Q: A helical aspartate on the target, a DUF3658 domain-containing protein from Xanthomonadaceae, meets an 86-residue minibinder through both its charge and its backbone. What surrounds it?

Target: MSDSQYEPADAAPDEAALKRIAALRPEQLQAIDAVLMNACDGQWRKVASVVGRAMGCIPDRVPGIPDGFYAARVSGLVARGLLESQGDLSRMRYSEVRLTMKPAGSV

Starting binder: SKTIILEVRVDGDDASFRTDDKDDTIKVFFEDNELFVIINSEWVLSASVKQDKNGDVSVFIENVDPDVKVTEIVDGNIITFTITIN

In silico complex, binder last:
């Protein structure tokens, strides 16, 4: 396995994708986060696998929103303490997440 | 339409990939006997993969986005996917 420092970070969204992301309503973001959380369990899972599983399950998923956006949502869930992480979250194939055994504090 | 051939050789917990995808249209990864193919960063194909003690593989397509058509042929430990996008 190559050292993760030689792999590029997940690609940033282009201008068209940023426009679609900016148009997402709060309830769509909440649904995305809920599906991402449901794709996780207590075992360490590659972020790429969590994203791939979630993309298949998001109701009325908006087309043209890249996988890196969903990986960024996973990073946000980690920052909120809802998921634990290891590895390099900027590279979804080289990072892992699992459910936090205790819920994060207040939102 | 565009057609991409993806060959997946399964070896226990690992898999190796060969493809005629010259444009980086697909990203492929395999974990815990699940295969995920992300197409154009936005569409998903997922499948579960089982390998018996003789090394023979079976595959079950779990999800495929409606913009994607896929067929698969299994030969021993090798799965060949034909992925068509319009």
């Amino acid at each position: 396995m190559s050292d993760s420092q030689y792999e590029p970070a997940d690609a940033a969204p282009d201008e068209a994708a940023l426009k679609r992301i900016a148009a997402l309503r709060p309830e769509q973001l909440q649904a995305i986060d809920a599906v991402l959380m449901n794709a996780c369990d207590g075992q360490w899972r590659k972020v790429a696998s969590v994203v791939g599983r979630a993309m298949g399950c998001i109701p009325d998923r908006v087309p043209g929103i890249p996988d890196g956006f969903y990986a960024a949502r996973v990073s946000g869930l980690v920052a909120r303490g809802l998921l634990e992480s290891q590895g390099d979250l900027s590279r979804m194939r080289y990072s892992e997440v699992r459910l936090t055994m205790k819920p994060a504090g207040s939102v | 339409s565009k057609t991409i051939i993806l060959e997946v050789r399964v070896d226990g917990d690992d898999a190796s990939f060969r493809t005629d995808d010259k444009d980086d249209t697909i990203k492929v990864f395999f974990e815990d006997n699940e295969l995920f193919v992300i197409i154009n960063s936005e569409w998903v194909l997922s499948a579960s993969v089982k390998q018996d003690k003789n090394g023979d593989v079976s595959v079950f397509i779990e999800n495929v986005d409606p913009d994607v058509k896929v067929t698969e042929i299994v030969d021993g430990n090798i799965i060949t996917f034909t992925i068509t996008i319009n």

A: That is Asp67, which salt-bridges to binder Lys27, lies against Ile38 and shares a backbone hydrogen bond with Ser41. The binder's strands also cover a target helix, with acidic side chains reaching target arginines around it. Every structure and outcome here comes from computation, not experiment.

Q: How does the first trial, E31K/V44L, fare?

A: It scores below the start, with no reliable pose. Binder Glu31, on strand 3, hydrogen-bonds to target Ser49 and the Lys46 backbone, so lysine may bring repulsion. Leucine also enlarges a side chain facing target Gly52 and Met55.

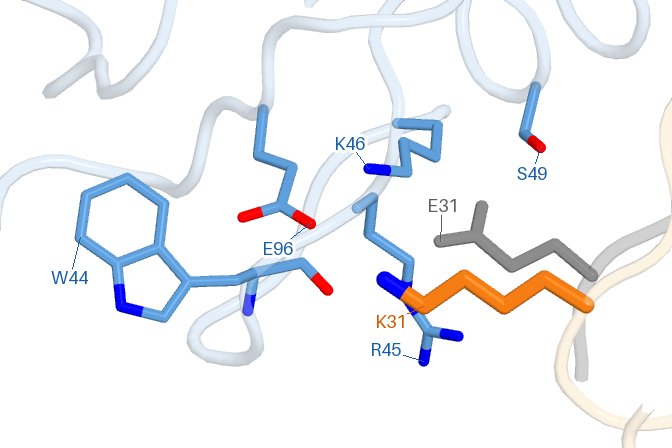
E31K overlaid on the earlier pose, with the old side chain gray, the new one orange, and target residues including Lys46 and Ser49 blue. Here and below, any dashes link polar atoms that lie close in one sampled model; some don't hold up in repeat predictions, and the text doesn't count them.

Q: What about V28S/W43Y?

A: It underperforms in silico, and its placement is uncertain. Binder Val28 only grazes target Arg93, as Trp43 does Met55 and Arg61, so the contacts explain little.

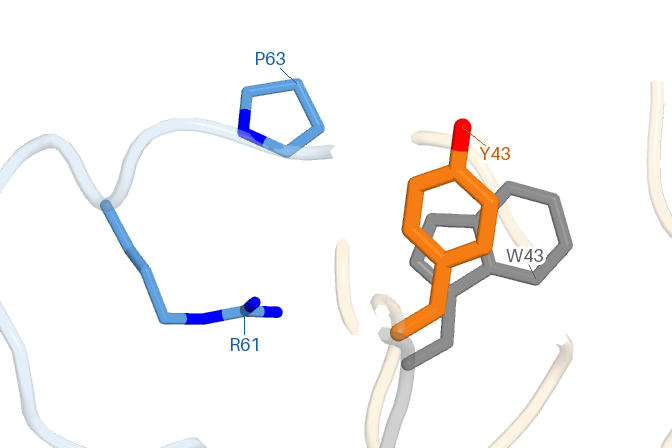
W43Y beside target Arg61 and Pro63.

Q: And E31T/D65Q?

A: These are expected to hurt, and no clear pose emerges. Threonine may fall short of Glu31's hydrogen-bond partners, while glutamine cannot keep the salt bridge from binder loop residue Asp65 to target Arg61.

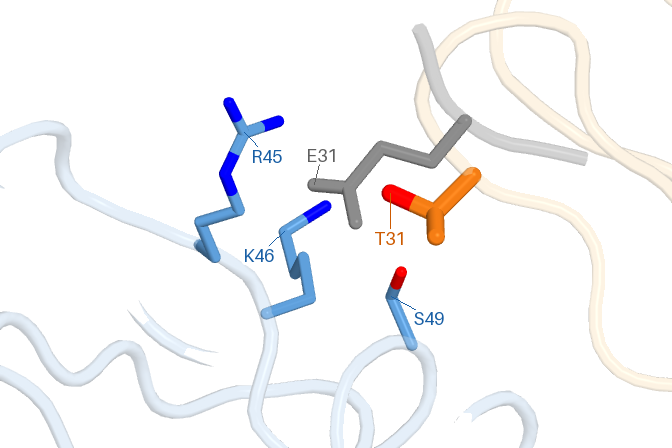
E31T near target Arg45, Lys46 and Ser49.

Q: What does S41F/E42Y do?

A: It scores below the start and lacks a dependable pose. Binder Ser41 and Glu42 hydrogen-bond to target Asp67, Arg61 and Gly64, and aromatic rings may crowd that close approach.

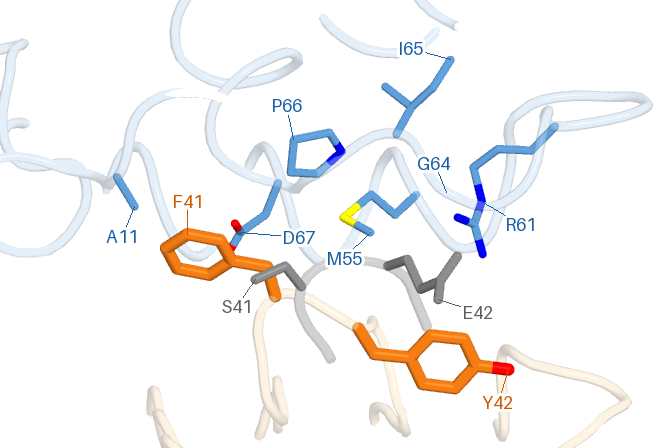
S41F/E42Y on the earlier pose, near target Arg61, Gly64 and Asp67.

Q: How about E31D/N63F?

A: The pair underperforms, leaving the complex unresolved. Aspartate keeps Glu31's charge but shortens its reach, and phenylalanine adds bulk where binder strand 6 just brushes target Gly56.

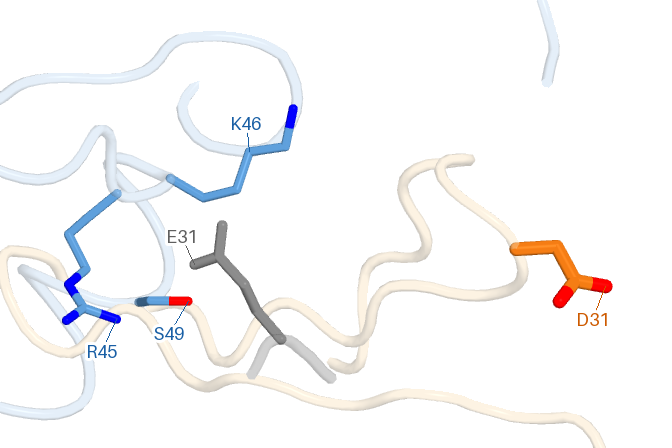
E31D on the earlier pose, near target Lys46 and Ser49.

Q: And D32Q/V44D?

A: This is expected to hurt, with no trustworthy arrangement. Glutamine removes the charge pairing binder Asp32 with target Arg45. Aspartate at 44 faces target Gly52 and Met55, probably a poor place to bury a charge.

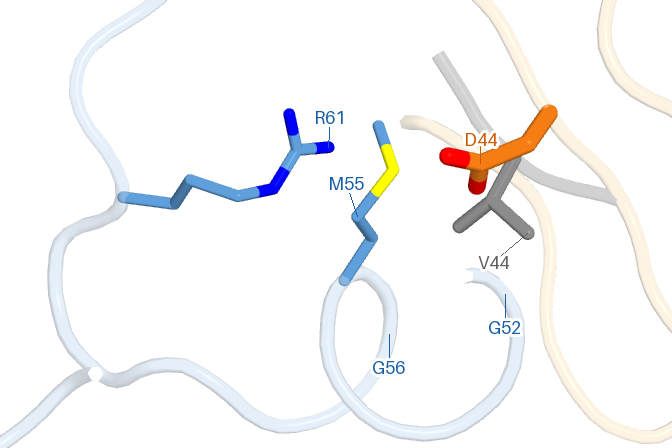
V44D on the earlier pose, near target Gly52 and Met55.

Q: What happens with F29I/I38A?

A: It scores below the start and cannot be placed reliably. Binder Phe29 rests on target Ala48 and Ser49, and Ile38 on Asp67, so shrinking both may leave gaps.

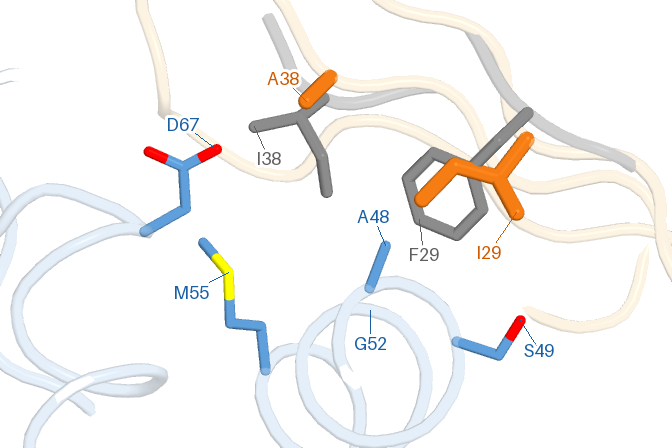
F29I/I38A on the earlier pose, near target Ala48, Ser49 and Asp67.

Q: What of V44E/D65Y?

A: It underperforms, with uncertain geometry. Again an acid replaces the valine against target Met55, while tyrosine gives up the charge that pairs with target Arg61. Either could be responsible.

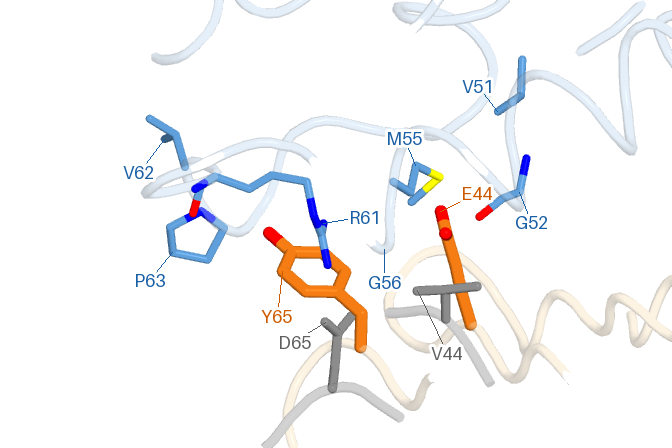
V44E/D65Y on the earlier pose, near target Gly52, Met55 and Arg61.

Q: And F36I/S41L?

A: These replacements are expected to hurt, and the pose is doubtful. Binder Phe36, on strand 4, spreads over target Ser49, Gly52 and Arg53. Glycine leaves a shallow patch that plausibly suits a flat ring better than branched isoleucine. Leucine may also crowd the binder loop.

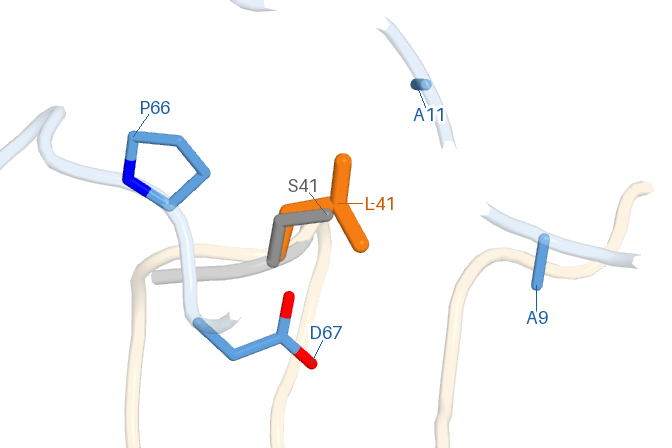
S41L beside target Pro66 and Asp67.

Q: How does S16R/S41G fare?

A: It scores far above the start and becomes the current lead. Position 16, on strand 2, has no steady target contact before or after. Gly41 keeps the backbone bond to target Asp67, and the pose shifts. Binder Phe29 gains packing with target Met92, and Trp43 with Met55. Binder Glu42 trades its backbone bond to target Arg61 for a salt bridge and stops packing against Gly64, while binder Val44 leaves Met55. Glycine's flexibility may permit this resettling, but neither replacement is tested alone.

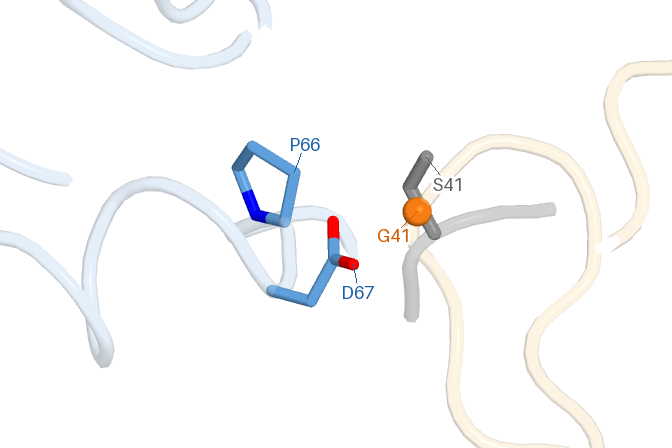
S41G beside target Pro66 and Asp67.

Q: With both carried forward, what does F29M/W43T do?

A: It underperforms badly, without a convincing pose. In the current lead, Phe29 covers target Ala48, Met92 and Arg93, and Trp43 covers Met55 and Gly56. Flexible methionine and small threonine probably cannot replace those broad surfaces.

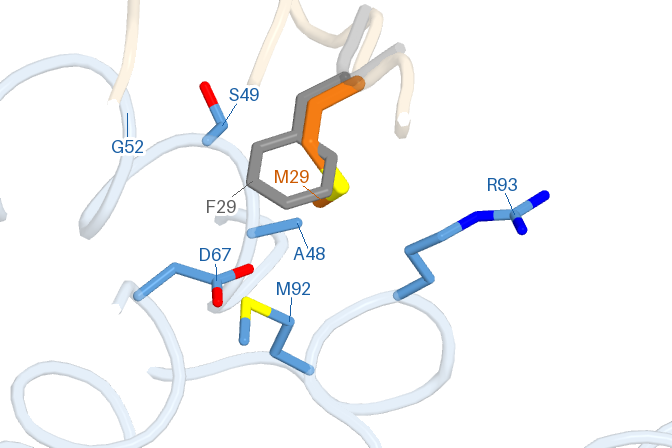
F29M on the earlier pose, near target Ala48, Met92 and Arg93.

Q: And K27Q/E31D?

A: That scores far below the current lead, with no settled placement. Neutral glutamine cannot salt-bridge to target Asp67, and aspartate may not reach the target's Lys46 backbone.

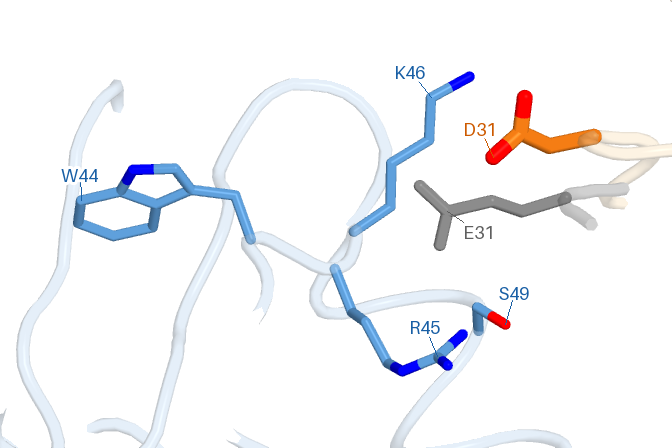
E31D on the earlier pose, near target Arg45, Lys46 and Ser49.

Q: What about F36H/N63D?

A: It is expected to hurt greatly, and the pose is unreliable. Histidine offers target Gly52 and Arg53 a smaller, more polar ring, while aspartate adds charge near target Gly56.

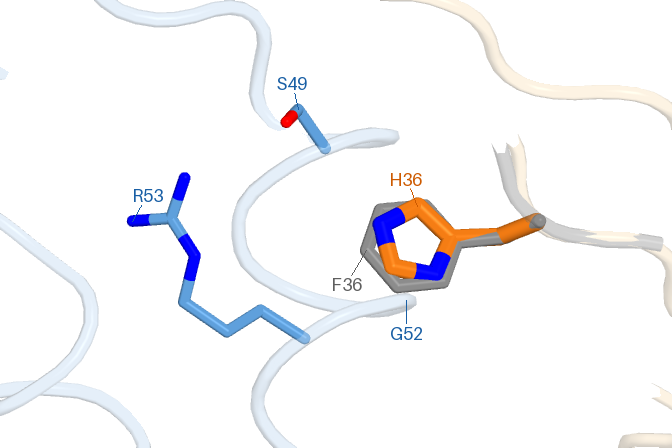
F36H on the earlier pose, near target Ser49, Gly52 and Arg53.

Q: And F36K/G41Y?

A: This trial falls far below the current lead and yields no clear complex. Lysine swaps ring packing for a positive charge beside target Arg53. Tyrosine may obstruct the backbone approach to target Asp67, in keeping with the other bulky replacements at 41.

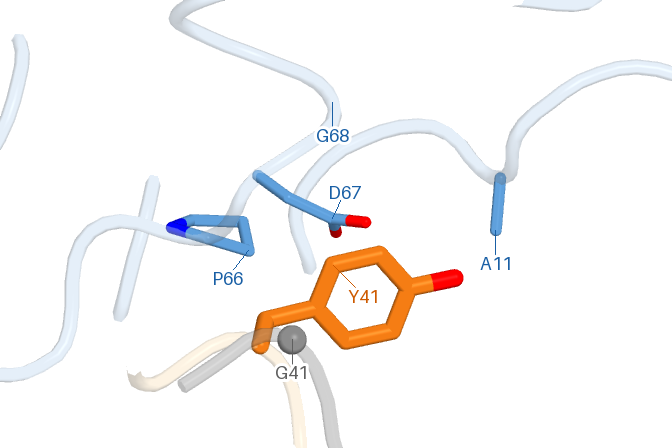
G41Y on the earlier pose, near target Pro66 and Asp67.

Q: How about W43F/N77D?

A: It outperforms the current lead in silico by a wide margin and takes its place. Phe43, on strand 5, lies against target Met55 and Gly56 just as tryptophan does, and binder Asp65 picks up the salt bridge to target Arg61 also seen at the start. Loop position 77 makes no lasting target contact either way. A compact, nonpolar ring may fit better, though the contacts cannot apportion the credit.

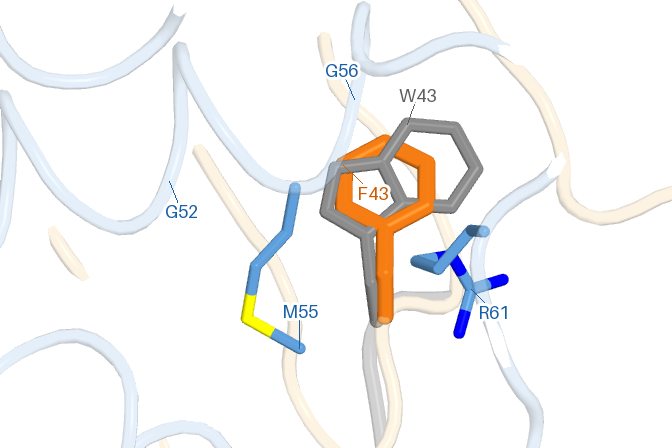
W43F beside target Met55, Gly56 and Arg61.

Q: Keeping those, what does F29Y/E31D do?

A: It scores far below the current lead. Tyr29 retains the ring's packing and adds a hydrogen bond to target Asp67. Asp31 still touches target Lys46 and Ser49, but loses its hydrogen bonds to both and its packing with Arg45. Elsewhere, binder Glu42 gains contact with target Pro63, and binder Arg18 loses target Met1. The shortened acid is a plausible cause, though tyrosine may contribute. An added hydrogen bond need not mean a better design.

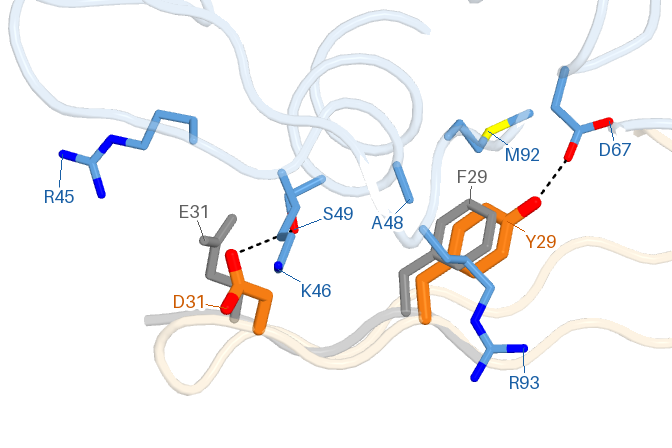
F29Y/E31D among target Lys46, Ser49, Asp67 and Met92.

Q: What happens with K27L/V28I?

A: It underperforms heavily, with no credible pose. Leucine forfeits the salt bridge to target Asp67. Binder Val28 hydrogen-bonds to target Arg93 through its backbone, which isoleucine could in principle preserve, so the lost charge is the likelier suspect.

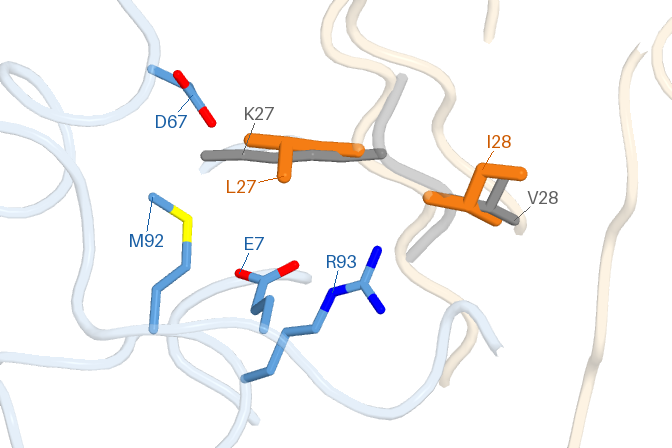
K27L/V28I on the earlier pose, near target Asp67 and Arg93.

Q: And A15V/E34H?

A: These are expected to hurt considerably, leaving the placement in doubt. Binder Ala15 has no steady target contact, whereas Glu34, on strand 4, pairs with target Arg53. Mostly neutral histidine is probably a poor substitute.

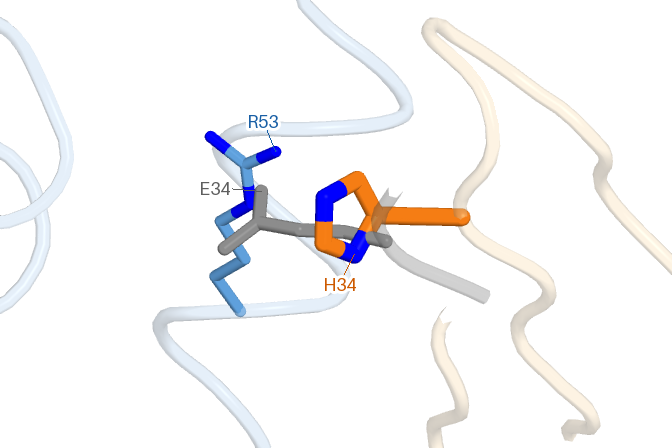
E34H beside target Arg53.

Q: Which design comes out best overall?

A: The one carrying S16R/S41G/W43F/N77D, which scores far above the start and has a confidently predicted interface.

Final binder: SKTIILEVRVDGDDARFRTDDKDDTIKVFFEDNELFVIINGEFVLSASVKQDKNGDVSVFIENVDPDVKVTEIVDGDIITFTITIN

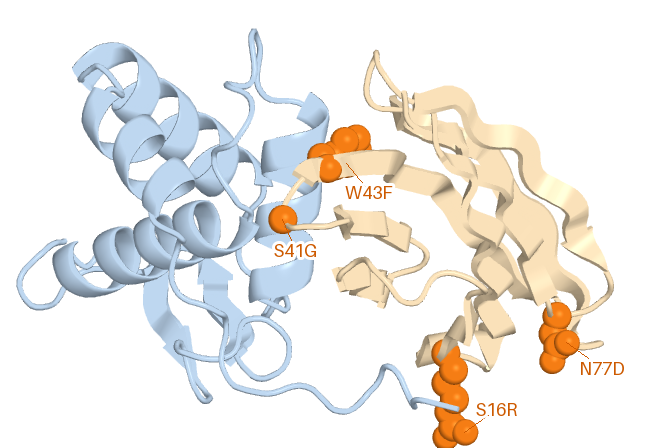
The final complex, with the target pale blue, the binder pale orange and side chains that differ from the start as orange spheres.

Q: What does this target want from a binder?

A: The predictions favor phenylalanines at binder positions 29, 36 and 43, covering the target helix from Ala48 to Gly56 and reaching Met92 and Arg93. Around them they favor complementary charges: binder Lys27 for target Asp67, Asp32 for Arg45, Glu34 for Arg53, and Glu42 and Asp65 for Arg61. Binder position 31 appears to need glutamate's length to hydrogen-bond with target Ser49 and the Lys46 backbone, and glycine suits position 41, where the backbones meet.

Designs score lower when they shorten or reverse the acid at 31, neutralize salt bridges, put bulk at 41 or an acid at 44, or exchange the rings for nonaromatic or more polar side chains. Because every trial pairs its replacements, each preference at a single position remains an inference.